The starting design is an 86-residue helical minibinder that lays its first two helices against a DUF5655 domain-containing protein from Alphaproteobacteria. Every structure and effect on binding described here comes from a prediction model and is best read as a plausible guess, since nothing was measured.

Target, possibly one domain of the full protein: MALSPEEMDAAVLANLHARTGRSTEDWLDLIAAAGPFAKPGEAVAWLKTQYQLGHVTAQILVRHFNKRAAPRVAAVTTQEVLGQAGAARLDQLLDRLGQDVPNVQVFVRQTYVGIGTSRQFGVAVRPKSGPALLWLALVAQDRSQSPLPTAPKLGGSDRFTLLLAVSEDDDLARIVAHLRAAALAGR

Starting binder: DDDDDDEDFKPFTDEDLRDIFEEAVENMLEDFEPDEDPIERYIRSKIKDYLILNYGYSDEAAERRVEKSKKDIRKGIRRYFKRLRR

Structure prediction before any mutation:
């Protein structure tokens, strides 16, 4: 019978020293020393560019690193990504959303915070300029029906097409209504 | 349900997905003479990793997304092998 994907990945890792001149553990140390990366996909790109690794090999290494090296890679917090005011506002919004939408969670990344349930329906980022505390990019059921501006590509995906800038004095209930609509659309 | 906002991927038009297809097939062919099913399974696993690493999918969500795209993955594999046979 054919090898499972896990067995194939293990074979790639086992042959790294023979094929690259560095053991798996040496590669993990290099990734740790070069990090943290804003996204794990940037680590893959870095390995490909700096060491000419194939994409599959680099993916296997980064996945392996993420599974084994939790204490060696500093976790980034929502506050570090969004700033104190933005993080506090996101907490308020998600506490309210959670009253109506079960299992709301965040996925904190180096440069953005993903928001979802079983599927991600939005991302929060720190605005580069202007008065907003947060930008939210949200999935839409029908983009053409929404008056909100089109979001730039955030969180590495074109799915989040609606841009919602959240200011200090915005009505929280209005913002939560947009989040609830996105949660339903993204199911 | 028609509320699928996930963008259908096009394996041979995205540079990273093309690289995944090519290296995964090369890895499988190096030691084996596989038919399409083992190759498809490995490619699905590597696309799942791509979704997790670049888009923050959970393992379960990535698997569901790849399953929705299985026809496109199979089509990409067939096109790849056609190209090899020229």
């Amino acid at each position: 019978m054919a090898l499972s994907p896990e067995e194939m990945d293990a074979a790639v890792l086992a042959n790294l020293h023979a094929r690259t001149g560095r053991s798996t553990e040496d590669w993990l140390d290099l990734i740790a020393a070069a990090g943290p990366f804003a996204k794990p996909g940037e680590a893959v790109a870095w390995l490909k560019t700096q060491y000419q690794l194939g994409h599959v090999t680099a993916q296997i290494l980064v996945r392996h690193f993420n599974k084994r090296a939790a204490p060696r890679v500093a976790a980034v917090t929502t506050q570090e990504v969004l700033g104190q005011a933005g993080a506090a506002r996101l907490d308020q919004l998600l506490d309210r959303l959670g009253q109506d939408v079960p299992n709301v969670q965040v996925f904190v990344r180096q440069t953005y915070v993903g928001i979802g349930t079983s599927r991600q329906f939005g991302v929060a980022v720190r605005p580069k300029s202007g008065p907003a505390l947060l930008w939210l990019a949200l999935v839409a059921q029908d983009r053409s029906q929404s008056p909100l501006p089109t979001a730039p590509k955030l969180g590495g995906s074109d799915r989040f097409t609606l841009l919602l800038a959240v200011s200090e004095d915005d009505d929280l209930a209005r913002i939560v209504a947009h989040l609830r609509a996105a949660a339903l659309a993204g199911r | 349900d028609d509320d699928d906002d996930d963008e259908d991927f096009k394996p041979f038009t995205d540079e990273d997905l093309r690289d995944i297809f090519e290296e995964a097939v090369e890895n499988m062919l190096e030691d084996f003479e596989p038919d399409e099913d083992p190759i498809e399974r490995y490619i699905r696993s590597k696309i799942k990793d791509y979704l997790i690493l670049n888009y923050g999918y959970s393992d379960e969500a990535a698997e569901r997304r790849v399953e929705k795209s299985k026809k496109d993955i199979r089509k990409g594999i067939r096109r790849y092998f056609k190209r090899l046979r020229r």

On binder helix 1, Asp16 and Asp19 pair with target Lys48, Ile20 rests against target His55 and Val56, and Glu30 pairs with target Arg19. Binder Glu23 hydrogen-bonds to the target backbone from His55 to Thr57, and to the Thr57 side chain. Binder Phe32, in the connecting loop, covers target Leu3 and Met8. On helix 2, Tyr42 and Lys46 engage target Asp9, while Asp49 and Leu53 meet target Arg63.

## Round 1: scattered positions

Asp4Glu/Asp49Gly/Tyr55Gln/Arg64His sharply reduces predicted binding relative to the starting design, our baseline. The binder can no longer be placed reliably. Only Asp49 had steady target contacts, and glycine both removes its salt bridge to target Arg63 and tends to loosen a helix. That makes it a suspect, though it is not isolated here.

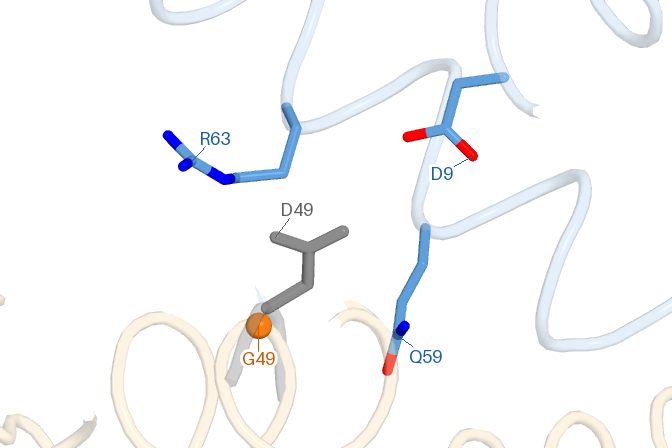
Asp49Gly on the baseline pose near target Asp9, Gln59 and Arg63, with the old residue gray, the new one orange and the target blue. Dashes in these pictures mark polar contacts in a single prediction; a bond that most other predictions lack is treated as absent in the text.

## Round 2: position 49

With Asp49Phe alone, predicted binding is greatly reduced, and no convincing pose emerges. The aspartate sits near the like-charged target Asp9 but also pairs with target Arg63. In this background, losing the pair may cost more than relieving the repulsion gains.

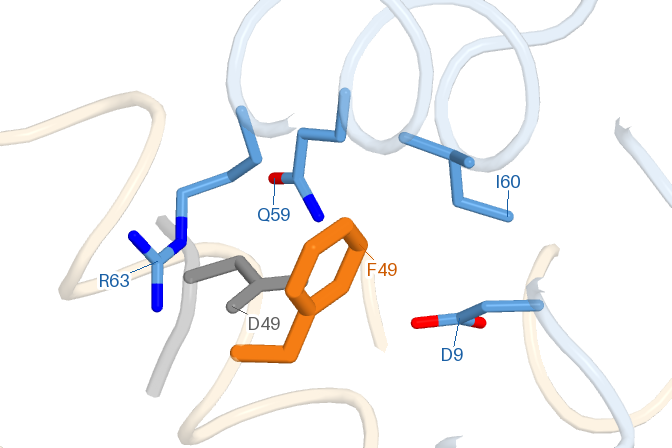
Asp49Phe on the baseline pose, with target Asp9, Gln59, Ile60 and Arg63.

## Round 3: the acidic tail

Asp6Glu leaves predicted binding essentially unchanged. This part of the binder's N-terminal tail has no lasting contact with the target before or after, and its charge is conserved.

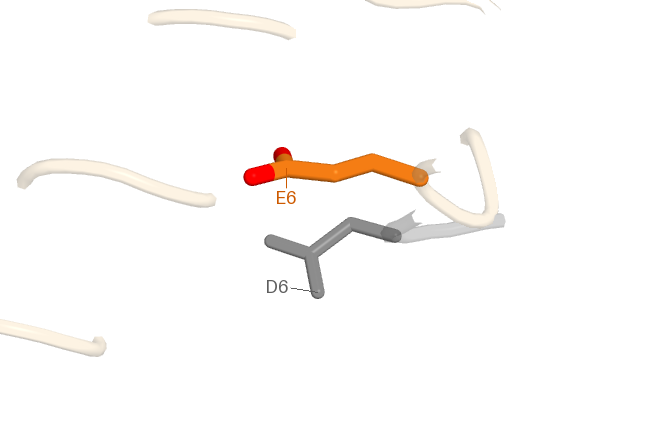
Asp6Glu, with the old binder laid onto the new pose and no target residue close enough to draw.

## Round 4: the loop after helix 2

Gly56Thr makes no appreciable difference to predicted binding. Neither residue engages the target steadily from this binder loop, and the starting design remains the baseline.

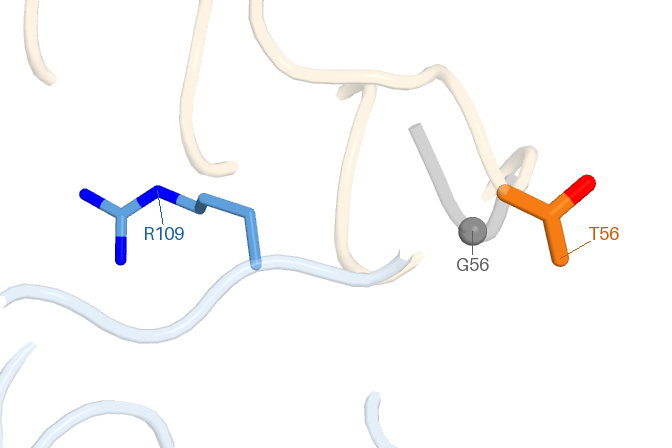
Gly56Thr, shown with target Arg109.

## Round 5: position 27

Asn27Leu greatly improves predicted binding. The asparagine on helix 1 only grazes target Met8, Val12 and Val56, whereas leucine settles against both valines. Binder Tyr42 also gains contact with target Val56. The likely reason is that a polar amide is costly to bury against a hydrophobic patch, while a similarly sized hydrocarbon suits it. Leu27 joins the baseline.

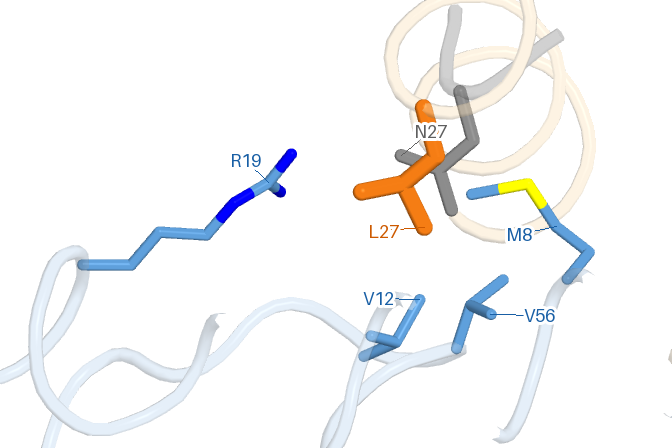
Asn27Leu among target Met8, Val12, Arg19 and Val56.

## Round 6: both interface helices

For Ile20Lys/Glu30Asp/Pro38Leu/Asp49Ser, predicted binding falls steeply. There is no dependable new pose, so only the old contacts offer clues. Lysine puts a charge where Ile20 met target His55 and Val56, aspartate shortens the reach to target Arg19, and serine gives up the salt bridge to target Arg63. Binder Pro38 had touched target Ala2. Any of these changes could contribute.

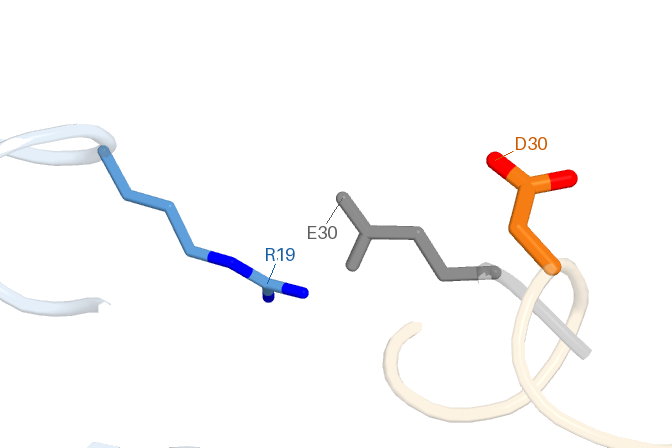
Glu30Asp on the baseline pose, beside target Arg19.

## Round 7: mid-helix 1 and position 49

Ile20Phe/Glu23Gln/Ala24Pro/Asp49Glu strongly reduces predicted binding and leaves the pose uncertain. Glutamine removes the charge from binder Glu23, probably weakening its hydrogen bonds to the target backbone. Binder Ala24 only brushes target Val56, but a proline there could distort helix 1. The larger side chains at 20 and 49 cannot be judged separately.

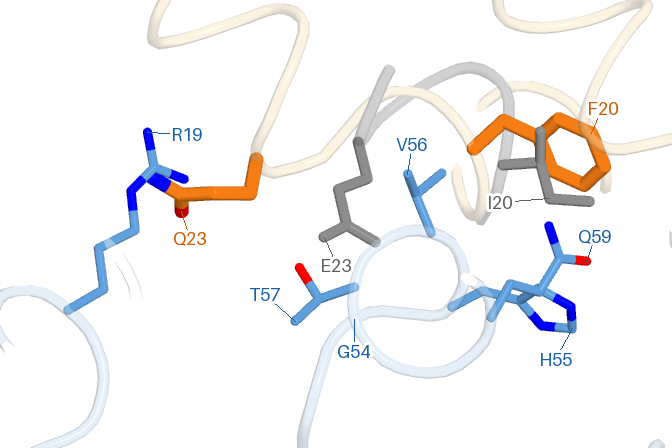
Glu23Gln and Ile20Phe on the baseline pose, with target Arg19, Gly54 to Thr57, and Gln59.

## Round 8: along helix 1

Glu23Ile/Ala24Leu/Leu27Thr/Glu30Gln brings a large reduction in predicted binding. The binder shifts, so that Ile23 and Thr27 lie against target His55, with Leu24 just reaching it. The Glu23 hydrogen bonds, the Leu27 packing and the Glu30 salt bridge are all gone. Binder Asp16 also loses target Lys48 and His55, and Ile20 loses His55. Together, the replaced residues appear to hold helix 1 in register.

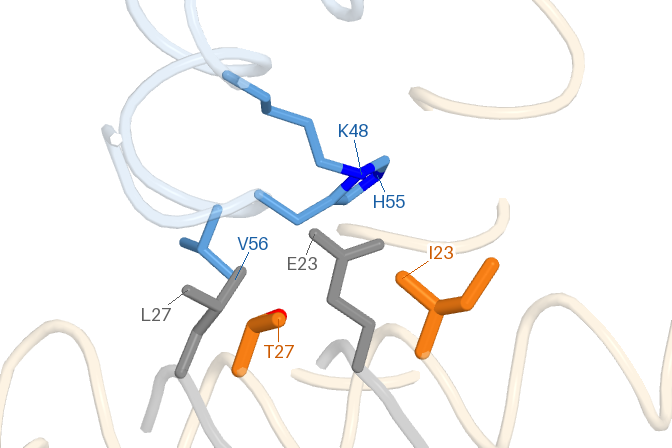
Glu23Ile and Leu27Thr near target Lys48, His55 and Val56, with the old binder laid onto the new pose.

## Round 9: around the interface

After Asp16Pro/Glu30Lys/Phe32Met/Tyr50Ile, predicted binding is much reduced, with no trustworthy placement. Proline removes an acid paired with target Lys48, and lysine would face the like-charged target Arg19. The binder also gives up the rings that covered target Leu3 and Met8 (Phe32) and His55 (Tyr50), so several explanations remain open.

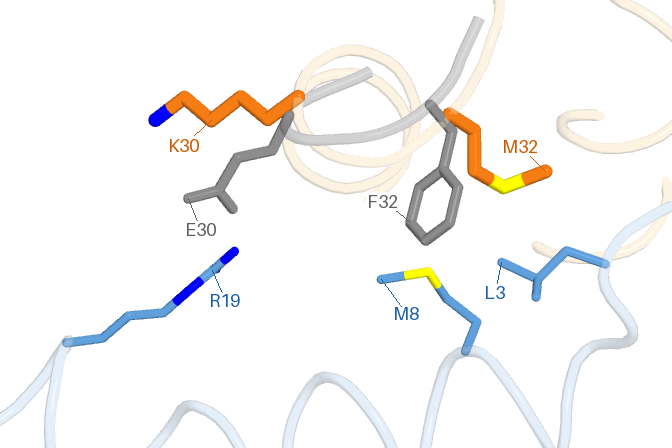
Phe32Met and Glu30Lys on the baseline pose, with target Leu3, Met8 and Arg19.

## Round 10: position 19

Predicted binding is about the same with Asp19Glu. The longer acid keeps the salt bridge to target Lys48, suggesting that this position tolerates either reach. The baseline retains aspartate.

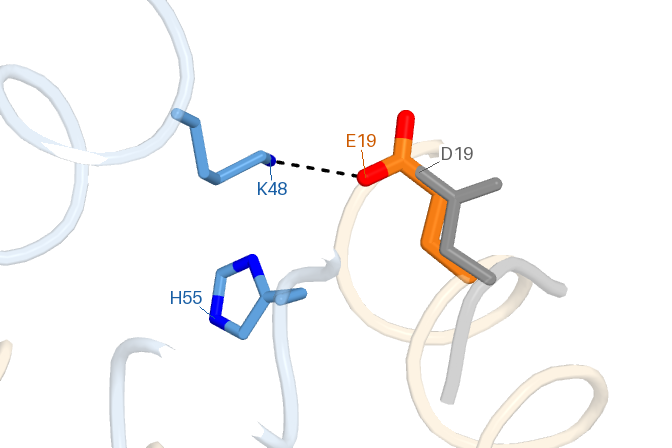
Asp19Glu near target Lys48 and His55, with the old binder laid onto the new pose.

## Round 11: the center of the interface

Ile20Leu/Glu23Tyr/Lys46Glu/Leu53Ile reduces predicted binding severely, and the model finds no clear pose. Tyrosine is unlikely to reproduce the hydrogen bonds of binder Glu23, and glutamate at 46 would repel target Asp9, the lysine's former partner. The swaps at 20 and 53 alter branching at two packing sites, with effects that cannot be separated out.

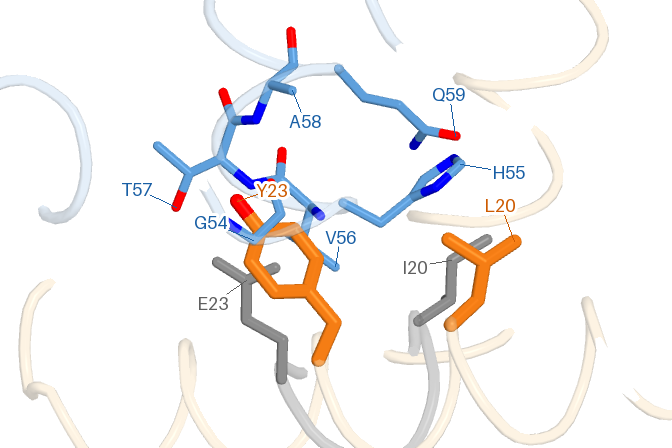
Glu23Tyr and Ile20Leu on the baseline pose, beside target Gly54 through Gln59.

## Round 12: position 16

Asp16Glu reduces predicted binding. The glutamate still leans on target His55 but no longer pairs with target Lys48. Unlike at binder position 19, an extra methylene here seems to carry the carboxylate out of place, so aspartate stays.

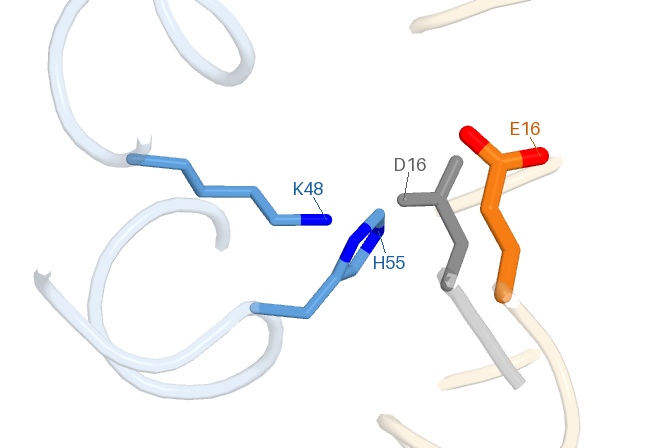
Asp16Glu with target Lys48 and His55.

## Round 13: polar side chains

With Glu23Lys/Ser45Ala/Lys46Gln/Asp49Asn, predicted binding drops far below the baseline, and the pose is unresolved. Lysine cannot accept the backbone hydrogen bonds that suit binder Glu23. The amides at 46 and 49 give up salt bridges to target Asp9 and Arg63, while alanine trims the side chain beside target Pro5. The loss may well be cumulative.

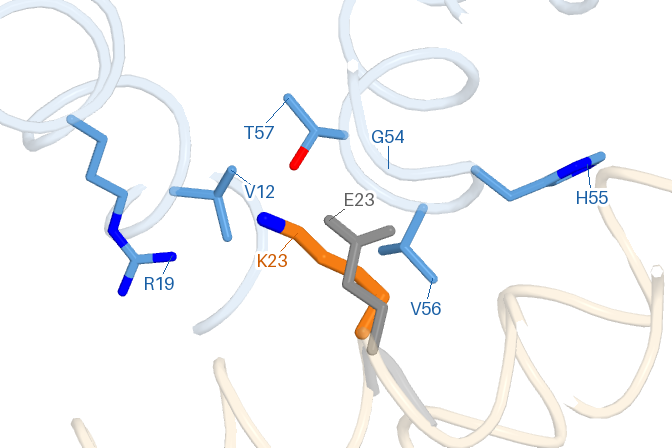
Glu23Lys on the baseline pose, with target Val12, Arg19 and Gly54 to Thr57.

## Round 14: three charges and a loop ring

Asp16Ser/Glu30Tyr/Phe32Tyr/Lys46Arg cuts predicted binding heavily. Binder Ser16 hardly reaches target Lys48 or His55, and Tyr30 lies against target Arg19 without a charge to pair with it. Binder Tyr32 keeps target Leu3 but trades Met8 for Ala11, while Arg46 preserves the lysine's contacts with target Asp9, Val56 and Gln59.

Elsewhere, binder Leu53 loses target Gly41 and Arg63. New contacts from binder Leu27 to target Arg19 and from binder Asp49 to target Gln59 evidently do not compensate. The two missing salt bridges are a plausible cause, consistent with round 12.

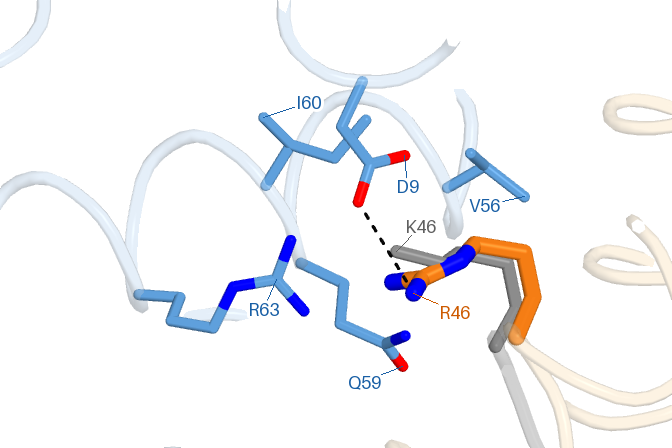
Lys46Arg with target Asp9, Val56, Gln59, Ile60 and Arg63.

## Round 15: along helix 2

Asp37Glu/Lys46His/Asp49Phe/Leu53Asp improves predicted binding, and all four mutations enter the baseline. Binder His46 hydrogen-bonds to target Asp9 and Gln59, adds packing against target Ile60, and removes the lysine's positive charge from beside target Arg63. Binder Phe49 lies against that arginine, while Asp53 takes over the salt bridge and keeps the contacts with target Pro40 and Gly41. Position 37 still has no steady partner, but binder Arg41 and Asn54 gain hydrogen bonds to target Leu3 and Lys39, respectively.

The same Asp49Phe was very costly in round 2. Moving the acid one helical turn, to 53, may be what accommodates it, although His46 and the earlier Leu27 could matter too.

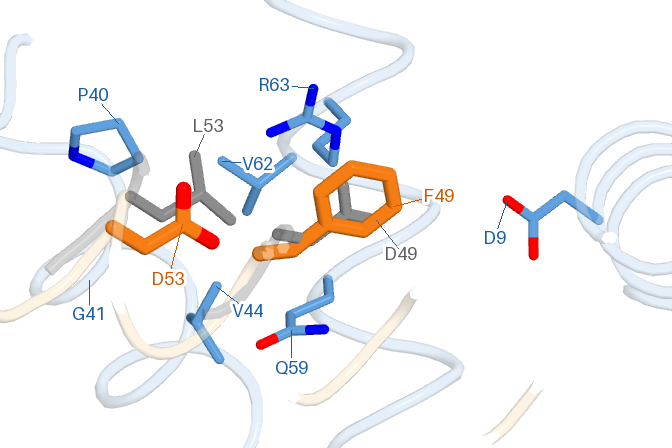
Leu53Asp and Asp49Phe, with target residues including Asp9, Pro40, Gly41, Gln59 and Arg63.

## Round 16: facing the target's N-terminal helix

Predicted binding improves with Asp31Leu/Pro38Met/Tyr42Phe/Ser45His, and the set is carried forward. Binder position 31 exchanges a salt bridge to target Arg19 for packing against target Val12 and Asn15. Binder Met38 reaches target Leu3 and Met8, where proline touched Ala2. Binder Phe42 keeps target Met8 and Val56 but lacks the hydroxyl that bonded to target Asp9; His45 now supplies such a bond while staying against target Pro5.

Binder Asp53 loses its backbone hydrogen bond to target Gly41. Broader hydrophobic coverage, with target Asp9 still satisfied, probably outweighs the losses, though no single mutation can take the credit.

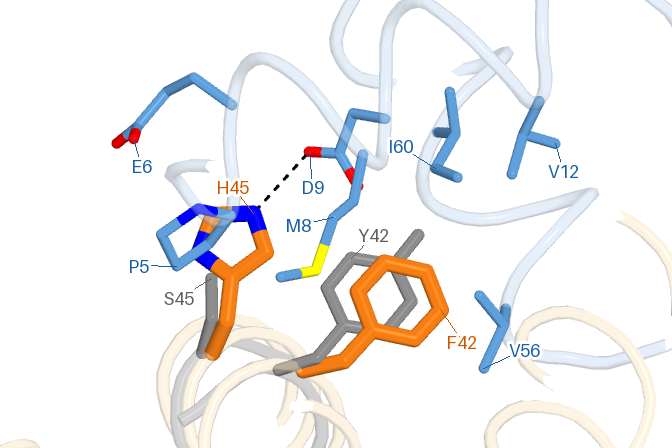
Tyr42Phe and Ser45His, with target residues including Pro5, Met8, Asp9, Val12 and Val56.

## What the target favors

The best design is that of round 16, which includes the mutations of rounds 5 and 15. Its modelled interface is confident, and its predicted binding is greatly improved over the start.

Final binder: DDDDDDEDFKPFTDEDLRDIFEEAVELMLELFEPDEEMIERFIRHHIKFYLIDNYGYSDEAAERRVEKSKKDIRKGIRRYFKRLRR

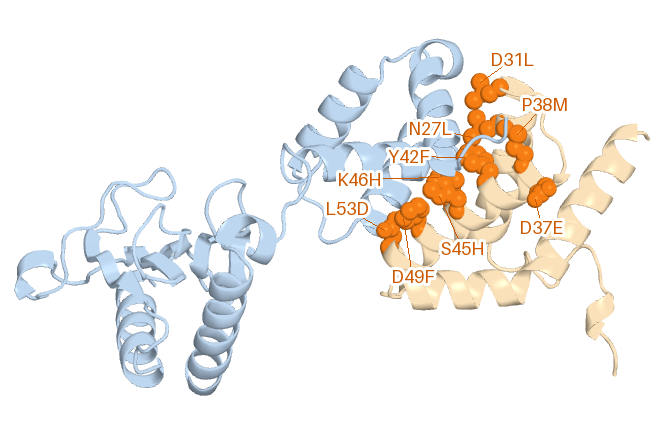
The final complex, with the target pale blue, the binder pale orange and side chains that differ from the start as orange spheres.

The predictions favor hydrophobic cover over target Leu3, Met8, Val12 and Val56. Leucine at binder position 27 is the clearest case, being the only gain traced to a single mutation. Binder Ile20, Met28, Leu31, Phe32, Met38 and Phe42 complete that surface.

Around it, they favor well-placed acids on helix 1: Glu23 against the target backbone at His55 to Thr57, Glu30 beside target Arg19, and, for target Lys48, aspartate at 16 with either acid at 19. On helix 2, they favor histidines at 45 and 46 as hydrogen-bond partners for target Asp9, and rings at 49 and 50 against target Arg63 and His55. Binder Phe49 is favored only in a combination that includes His46 and Asp53, although in the final model Asp53 keeps just its packing against target Pro40. Support for most of these positions comes from grouped mutations.

The predictions argue against lengthening binder Asp16 or introducing Phe49 alone. Less directly, they discourage replacing Glu23, putting proline or glycine within the interface helices, and setting like charges opposite target Asp9 or Arg19. Where a polar contact is traded for packing, they tend to favor designs in which another binder residue still serves the target's polar group.